Reshaping a nanobody against a KEOPS Pcc1-like subunit

The target is a Pcc1-like subunit of the KEOPS complex from an unclassified Methanoregula. The site combines the edge of a strand near its amino terminus with the largely hydrophobic face of a neighboring helix. All structures and binding outcomes here come from computation, not experiment.

Target sequence: MQIEGTISTTHERAGCVADALRPDNLSSMETRAEGDRVITTISGRQVRSVIATVDDYLMNLAIAEDACSVSPHTAGAGRTRPAGKQEPR

Starting nanobody sequence: EVQLVESGGGLVQAGGSLGLSCSASGLGEGIDFQGWYRQAPGKQREFVAYILNPILTIYADTVKGRFTISRDNAKNTVYLQMNSLKPEDTAVYYCSSVEDIEDLYWGQGTLVTVSS

Folding the sequences together gives this model.
Amino acid sequence: MQIEGTISTTHERAGCVADALRPDNLSSMETRAEGDRVITTISGRQVRSVIATVDDYLMNLAIAEDACSVSPHTAGAGRTRPAGKQEPR
Amino acid sequence: EVQLVESGGGLVQAGGSLGLSCSASGLGEGIDFQGWYRQAPGKQREFVAYILNPILTIYADTVKGRFTISRDNAKNTVYLQMNSLKPEDTAVYYCSSVEDIEDLYWGQGTLVTVSS
């Protein structure tokens, strides 16, 4: 019996996040960006193994999102930028 | 205390459809996964589907494309829509949840019979 899962999350920079995740993906995983979403498929033979892979993936996702939110003007502080001082993007 | 109550089981002809629901109460803040297992007569209990709301769905390949899991957060209820049913889908269906990845909970089960 094969188990197949799909993870879909929303990100401001989904393309950056997806690209950052792919080098760390297991061969049983495929990651793509569609609009503002990152979509990852996971497969396995045991529910516990798939659950553990999801946990690892979510940790990597948080790291990738943090890395993709950093810009030269707001390195390490993107979540605190004053809205009125940013150039339009 | 966690309580899981299934409903919707019954008799259906092959090729038909049936919806199951699972009402949950007593869940703590650590509940990660909710879904379904099933057990056919004389067989081991087997995985059907889980949902980690709202980002993840997981299916056994034997049901993928025919079964759809979903959750209504307002009603604290998980649903299993079963389409294109086969006699091989005949089983007792158990609602299931995993809390803190380790604590597995079960409902009492609801019988689904698919006649040929």
């Amino acid at each position: 019996m094969q188990i197949e899962g799909t993870i879909s999350t929303t990100h401001e920079r989904a393309g950056c996040v997806a690209d950052a995740l792919r080098p760390d993906n297991l061969s049983s995983m495929e990651t793509r960006a569609e609009g503002d979403r990152v979509i990852t498929t996971i497969s396995g033979r045991q529910v516990r193994s798939v659950i553990a892979t999801v946990d690892d993936y979510l940790m990597n996702l948080a790291i990738a999102e943090d890395a993709c939110s950093v810009s030269p003007h707001t390195a390490g502080a993107g979540r605190t930028r004053p809205a009125g001082k940013q150039e339009p993007r | 205390e966690v309580q899981l109550v299934e409903s919707g089981g019954g008799l259906v002809q092959a090729g038909g459809s049936l919806g199951l629901s699972c009402s949950a109460s007593g869940l703590g803040e650590g509940i990660d996964f909710q879904g379904w297992y099933r057990q056919a007569p004389g067989k081991q209990r087997e995985f059907v589907a889980y949902i980690l709301n709202p980002i993840l769905t997981i299916y056994a390949d034997t049901v993928k494309g025919r079964f759809t899991i979903s959750r209504d957060n307002a009603k604290n209820t998980v649903y299993l829509q079963m389409n294109s049913l086969k006699p091989e889908d005949t089983a007792v269906y158990y609602c299931s949840s995993v809390e803190d990845i380790e604590d597995l909970y079960w409902g009492q089960g609801t019988l689904v019979t698919v006649s040929s």

Numbering is sequential along each chain, with no antibody scheme, and residues belong to the binder unless labeled as the target's. In the starting model, CDR2 runs alongside the target strand: Ile55, Thr57, Tyr59 and framework Asp61 make backbone hydrogen bonds with target Ser8, Thr6, Glu4 and Gln2, respectively. Phe33, Phe47, Tyr50, Ile55, Leu56 and Ile58 cover hydrophobic surface, and Lys64 forms a salt bridge with target Glu4. Each mutant is made from, and compared with, the best design so far, called the parent.

The first mutant combines Ile55Phe, Leu56Phe, Tyr59Phe and Ile101Lys. Here the substitutions lower predicted binding. Phe55 keeps its backbone bond but loses the packing against target Ile7, Thr9 and Leu58, a likely cost. Lys101 gives up a faint touch on the helix, while positions 56 and 59 keep their partners.

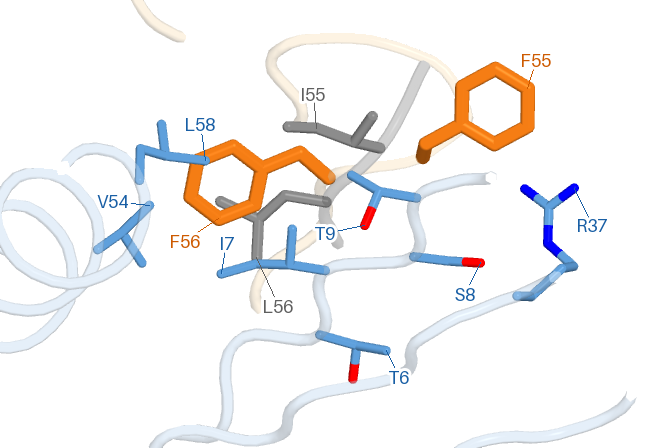
Ile55Phe and Leu56Phe near target Ile7, Thr9, Val54 and Leu58, with old side chains gray, new ones orange and target residues blue. The close-ups each come from a single predicted structure, whose polar contacts are dashed; some don't hold up in repeat predictions, and the text doesn't count them.

Looking at Phe33Gln, Tyr50Glu, Ile55Val and Leu56Ile, the computed verdict is strongly unfavorable. The model cannot place this mutant reliably. The parent's rings at 33 and 50 both cover target Ile51, and polar replacements probably suit that greasy surface poorly.

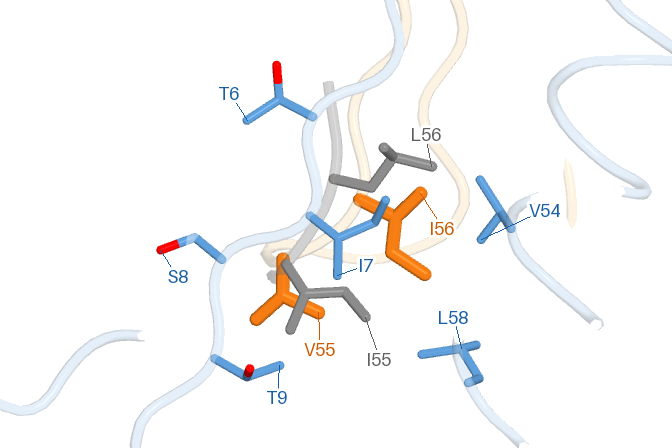
Ile55Val and Leu56Ile near target Ile7, Thr9, Val54 and Leu58.

With Leu56Glu and Tyr59Arg included, the binder is expected to fall far short of the parent. Glu56 still meets target Ile7 but loses target Val54, and neighboring Ile55 loses its packing. Arg59 retains the backbone bond. A carboxylate is costly to strip of water, so it plausibly disrupts this nonpolar seam between strand and helix.

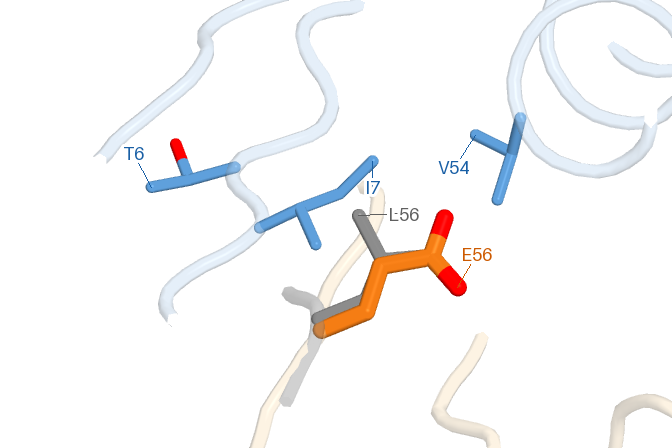
Leu56Glu beside target Thr6, Ile7 and Val54.

The predicted effect of Tyr50Ile, Leu56Met, Ile58Arg and Tyr59Phe on affinity is highly detrimental. No dependable complex emerges. The parent's Ile58 sits against target Ile3, Gly5 and Val50, where a long, charged arginine may fit badly, though the other substitutions could contribute.

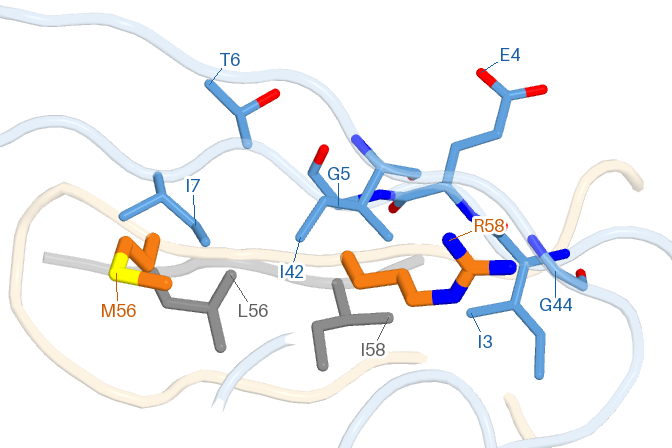
Ile58Arg and Leu56Met, laid onto the parent's pose, near target Ile3, Gly5 and Ile7.

Judged against the parent, Phe33Ser, Ile55Asp, Thr57Glu and Ile58Leu confer greatly diminished binding in the model. The docking is uncertain. Removing the ring over target Ile51 and putting a charge where Ile55 meets target Ile7 and Leu58 may both erode hydrophobic coverage.

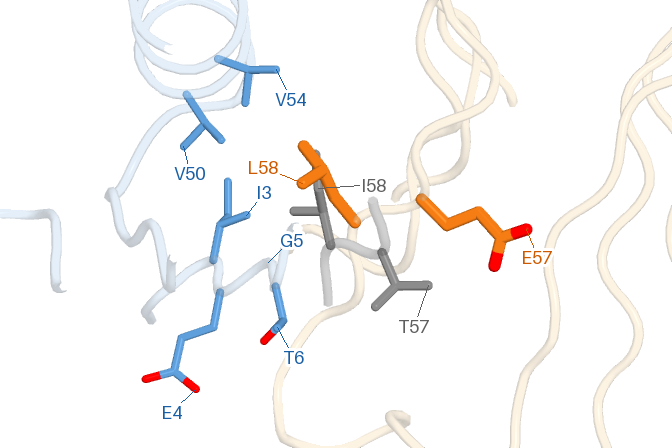
Ile58Leu and Thr57Glu near target Ile3, Thr6 and Val50.

In the computational screen, Phe33Leu with Ile55Leu is predicted to weaken binding. Leu33 still reaches target Ile51, whereas Leu55 keeps only its backbone bond, losing target Ile7, Thr9 and Leu58. That points toward position 55: leucine matches isoleucine in size but branches differently, so hydrophobicity alone appears insufficient.

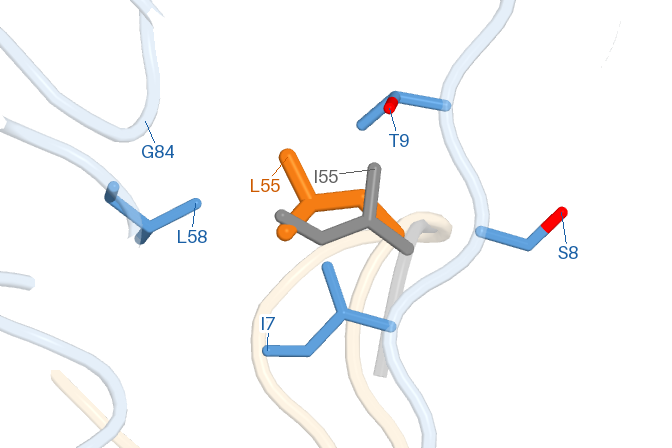
Ile55Leu beside target Ile7, Ser8, Thr9 and Leu58.

The next mutant carries Phe33Ser, Tyr50Arg, Ile55Gly and Leu56Phe. Here modelled binding drops sharply. Without a trustworthy pose the cause is conjecture, but serine and glycine remove side chains that cover target Ile51 and Leu58, and arginine brings charge toward target Val47.

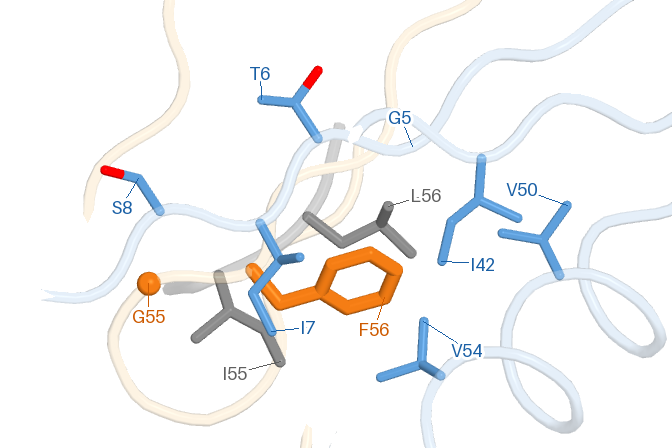
Leu56Phe and Ile55Gly near target Gly5, Ile7, Ser8 and Val54.

For Ile55Trp, Leu56Phe, Ile58Met and Tyr59Ser, the predicted binding verdict is favorable. Trp55 lies against target Thr9 and Leu58, though not target Ile7. Phe56 keeps target Ile7 and Val54 and adds target Gly5 and Thr6, where glycine's lack of a side chain may leave room for a ring. Flexible Met58 trades target Gly5 for target Val47, and Ser59 preserves the backbone bond. Fuller packing between strand and helix probably explains the gain, although no single substitution can claim it. All four pass into the new parent.

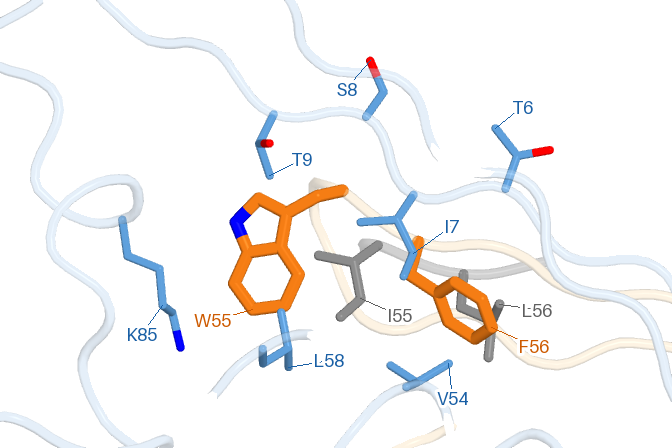
Ile55Trp and Leu56Phe near target Thr6, Ile7, Thr9, Val54 and Leu58.

As long as Thr57Val and Met58Val are included, the binder is predicted to underperform the parent badly. Its position on the target is unresolved. Valine may be too short to span target Ile3, Val47 and Val50 as Met58 does. Thr57 bonds through its backbone, so its contacts say little about losing the hydroxyl.

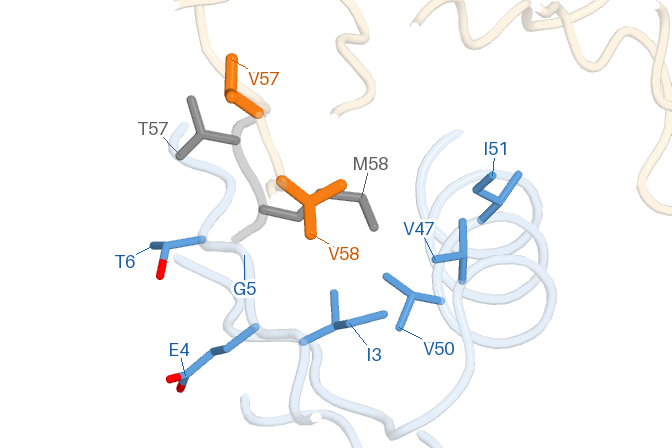
Met58Val and Thr57Val near target Ile3, Thr6, Val47 and Val50.

The computed effect of Tyr50Met and Met58Tyr on affinity is severely detrimental. The model finds no convincing arrangement. Both parent residues meet target Val47, and exchanging them preserves composition, which suggests that the placement of ring and flexible chain matters.

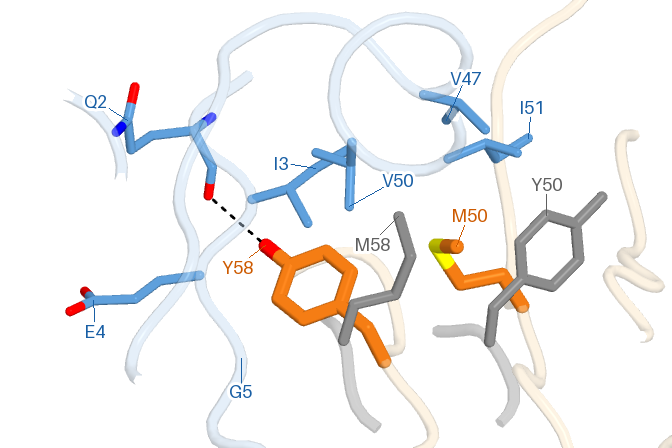
Met58Tyr and Tyr50Met near target Ile3, Val47, Val50 and Ile51.

Relative to the parent, Phe33Ser, Thr57Glu, Met58Ile and Ser59Tyr confer much weaker predicted binding. No new contacts can be assigned with confidence. Ile58 and Tyr59 restore starting residues, so suspicion falls more on the charge at 57 and the loss of Phe33 from target Ile51 and Val54.

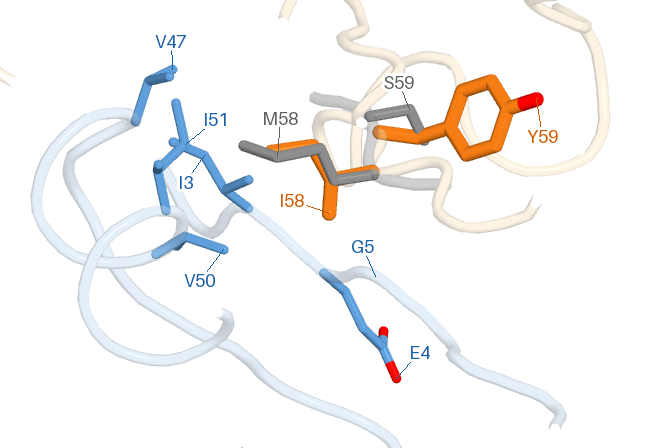
Met58Ile and Ser59Tyr near target Ile3, Glu4, Val47 and Val50.

The screen predicts that Phe33Trp, Tyr50Lys, Trp55Phe and Phe56Trp weaken binding greatly. Trp56 reaches target Ile42 and Tyr57 but leaves target Gly5 and Thr6. Phe55 meets target Ile7 but loses target Thr9, Leu58 and the backbone bond to target Ser8, while Lys50 sets a charged side chain against target Val47 and Ile51. The new contacts apparently cannot offset these costs.

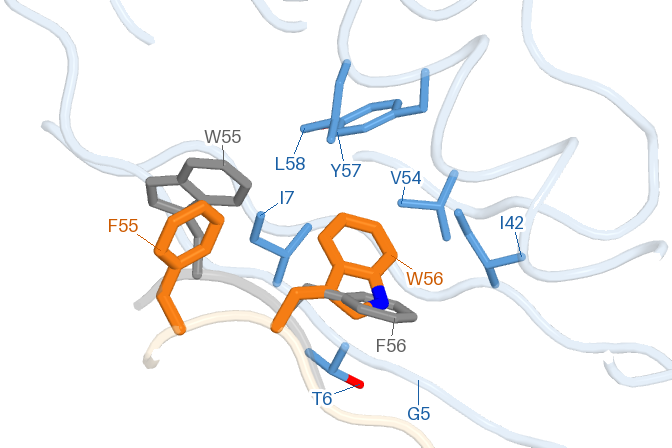
Phe56Trp and Trp55Phe near target Ile7, Ile42, Val54, Tyr57 and Leu58.

Tyr50Phe and Phe56Leu come next, and here computed binding falls steeply. Phe50 holds target Val47 but loses target Ile51, Leu56 withdraws from target Gly5 and Thr6, and Phe47 loses target Met1. This is consistent with a useful role for the ring at 56, although the missing hydroxyl at 50 may also matter.

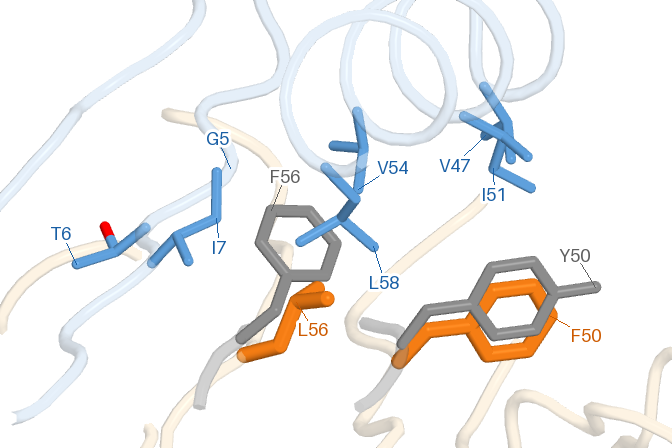
Phe56Leu and Tyr50Phe near target Gly5, Thr6, Ile7, Val47 and Ile51.

Looking at Tyr50Asp and Ser59Asn, the modelled verdict is very unfavorable. Asp50 only grazes target Val47 and Ile51, and Met58 also slips off target Val47. Since Asn59 keeps the backbone bond, the short, charged aspartate facing a nonpolar helix is the likelier cause.

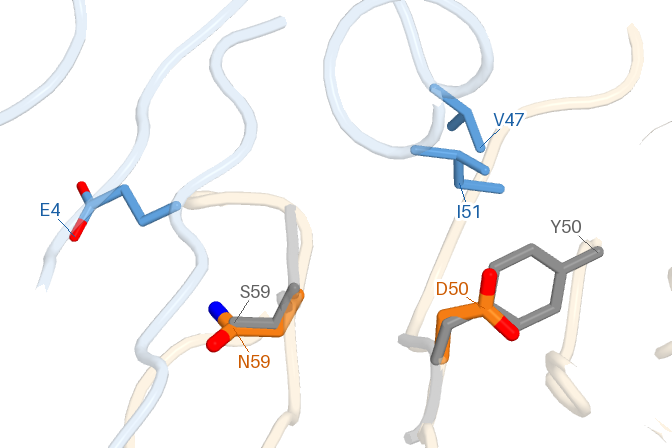
Ser59Asn and Tyr50Asp near target Glu4, Val47 and Ile51.

With Phe33Leu and Leu52Ser included, the binder is expected to outbind the parent. Leu33 keeps target Ile51 but not target Val54, and Ser52 gives up a marginal touch on target Val54 and Leu58. Trp55 gains target Val54 and loses target Thr9, while Tyr50 leaves target Ile51. Smaller neighbors may let the tryptophan settle toward the helix, but the contacts do not fully explain the gain. Both substitutions are carried forward. Phe33Leu also appears in an earlier, poorer mutant, so it cannot be judged apart from its context.

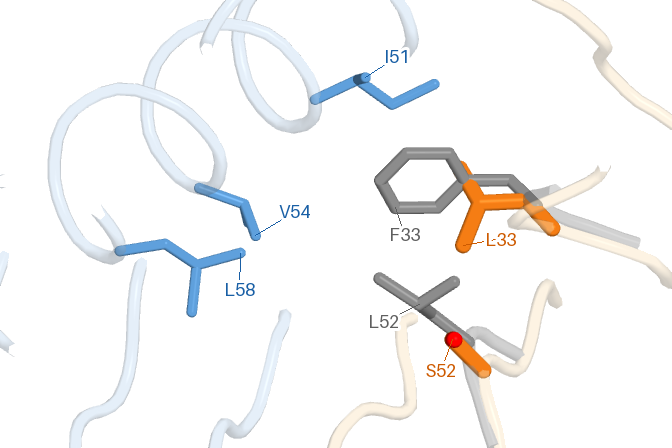
Phe33Leu and Leu52Ser near target Ile51, Val54 and Leu58.

The expected effect of Met58Lys and Ile101Tyr on affinity is strongly detrimental. The binding mode becomes uncertain. In this parent, Met58 nestles among target Ile3, Val47, Val50 and Ile51, a cluster with no partner for lysine's charge. Tyrosine may also crowd the spot where Ile101 of CDR3 meets target Ile51.

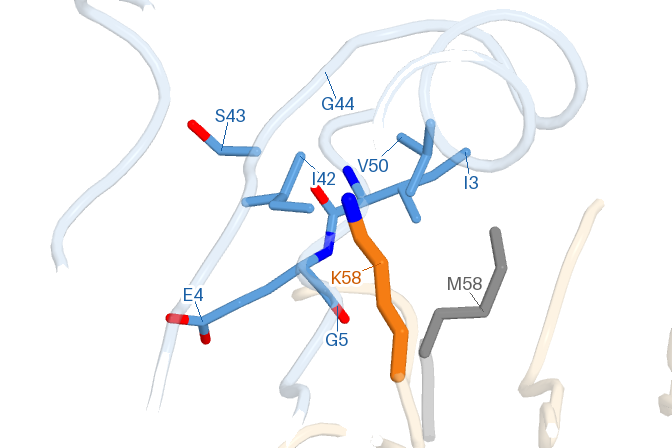
Met58Lys, laid onto the parent's pose, near target Ile3, Gly5 and Val50.

Judged against the parent, Ser59Gly and Glu102Arg confer essentially no change in predicted binding. Gly59 still bonds to the backbone of target Glu4, an interaction that needs no side chain. Glu102 merely brushes target Arg48, and Arg102 makes no lasting contact. The parent is retained.

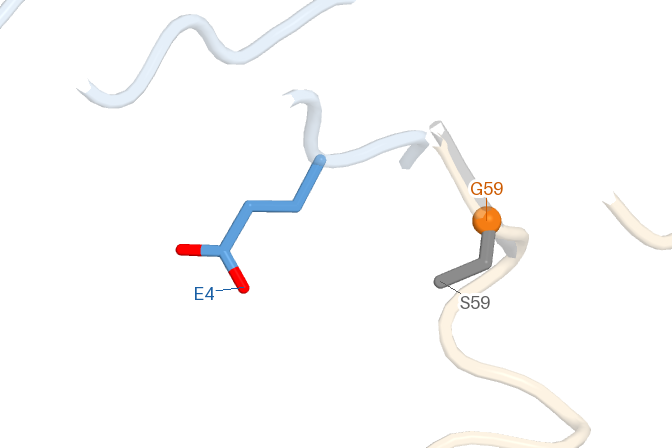
Ser59Gly beside target Glu4.

The best design overall carries Phe33Leu, Leu52Ser, Ile55Trp, Leu56Phe, Ile58Met and Tyr59Ser. Its interface is modelled with confidence, and it is predicted to bind far better than the starting nanobody.

Final sequence: EVQLVESGGGLVQAGGSLGLSCSASGLGEGIDLQGWYRQAPGKQREFVAYISNPWFTMSADTVKGRFTISRDNAKNTVYLQMNSLKPEDTAVYYCSSVEDIEDLYWGQGTLVTVSS

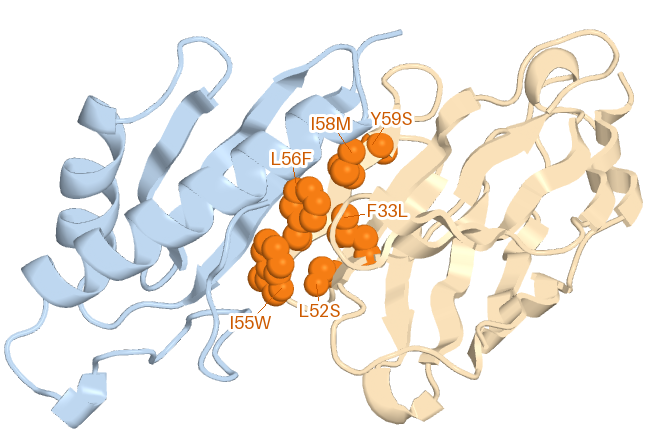
The final complex, with the target pale blue, the binder pale orange and side chains that differ from the start as orange spheres.

For this target, the predictions favor a binder that pairs with the exposed strand through the backbone of positions 55, 57, 59 and 61, then fills the seam beside the helix with hydrophobic side chains. The preferred combination places tryptophan at 55 against target Ile7, Val54 and Leu58, phenylalanine at 56 over target Gly5 through Ile7, and methionine at 58 among target Ile3, Val47, Val50 and Ile51. Around them, Phe47 and Tyr50 cover target Val47, Leu33 and Ile101 cover target Ile51, and Lys64 pairs with target Glu4. Small residues are accommodated at 52 and 59.

The predictions disfavor mutants with charge at 50, 55, 56 or 58, a polar residue at 33, leucine or phenylalanine at 55, or any tested replacement of Tyr50 or Thr57. Because every mutant combines substitutions, these preferences are inferences, but together they favor intact backbone pairing and nonpolar side chains chosen for shape as well as size.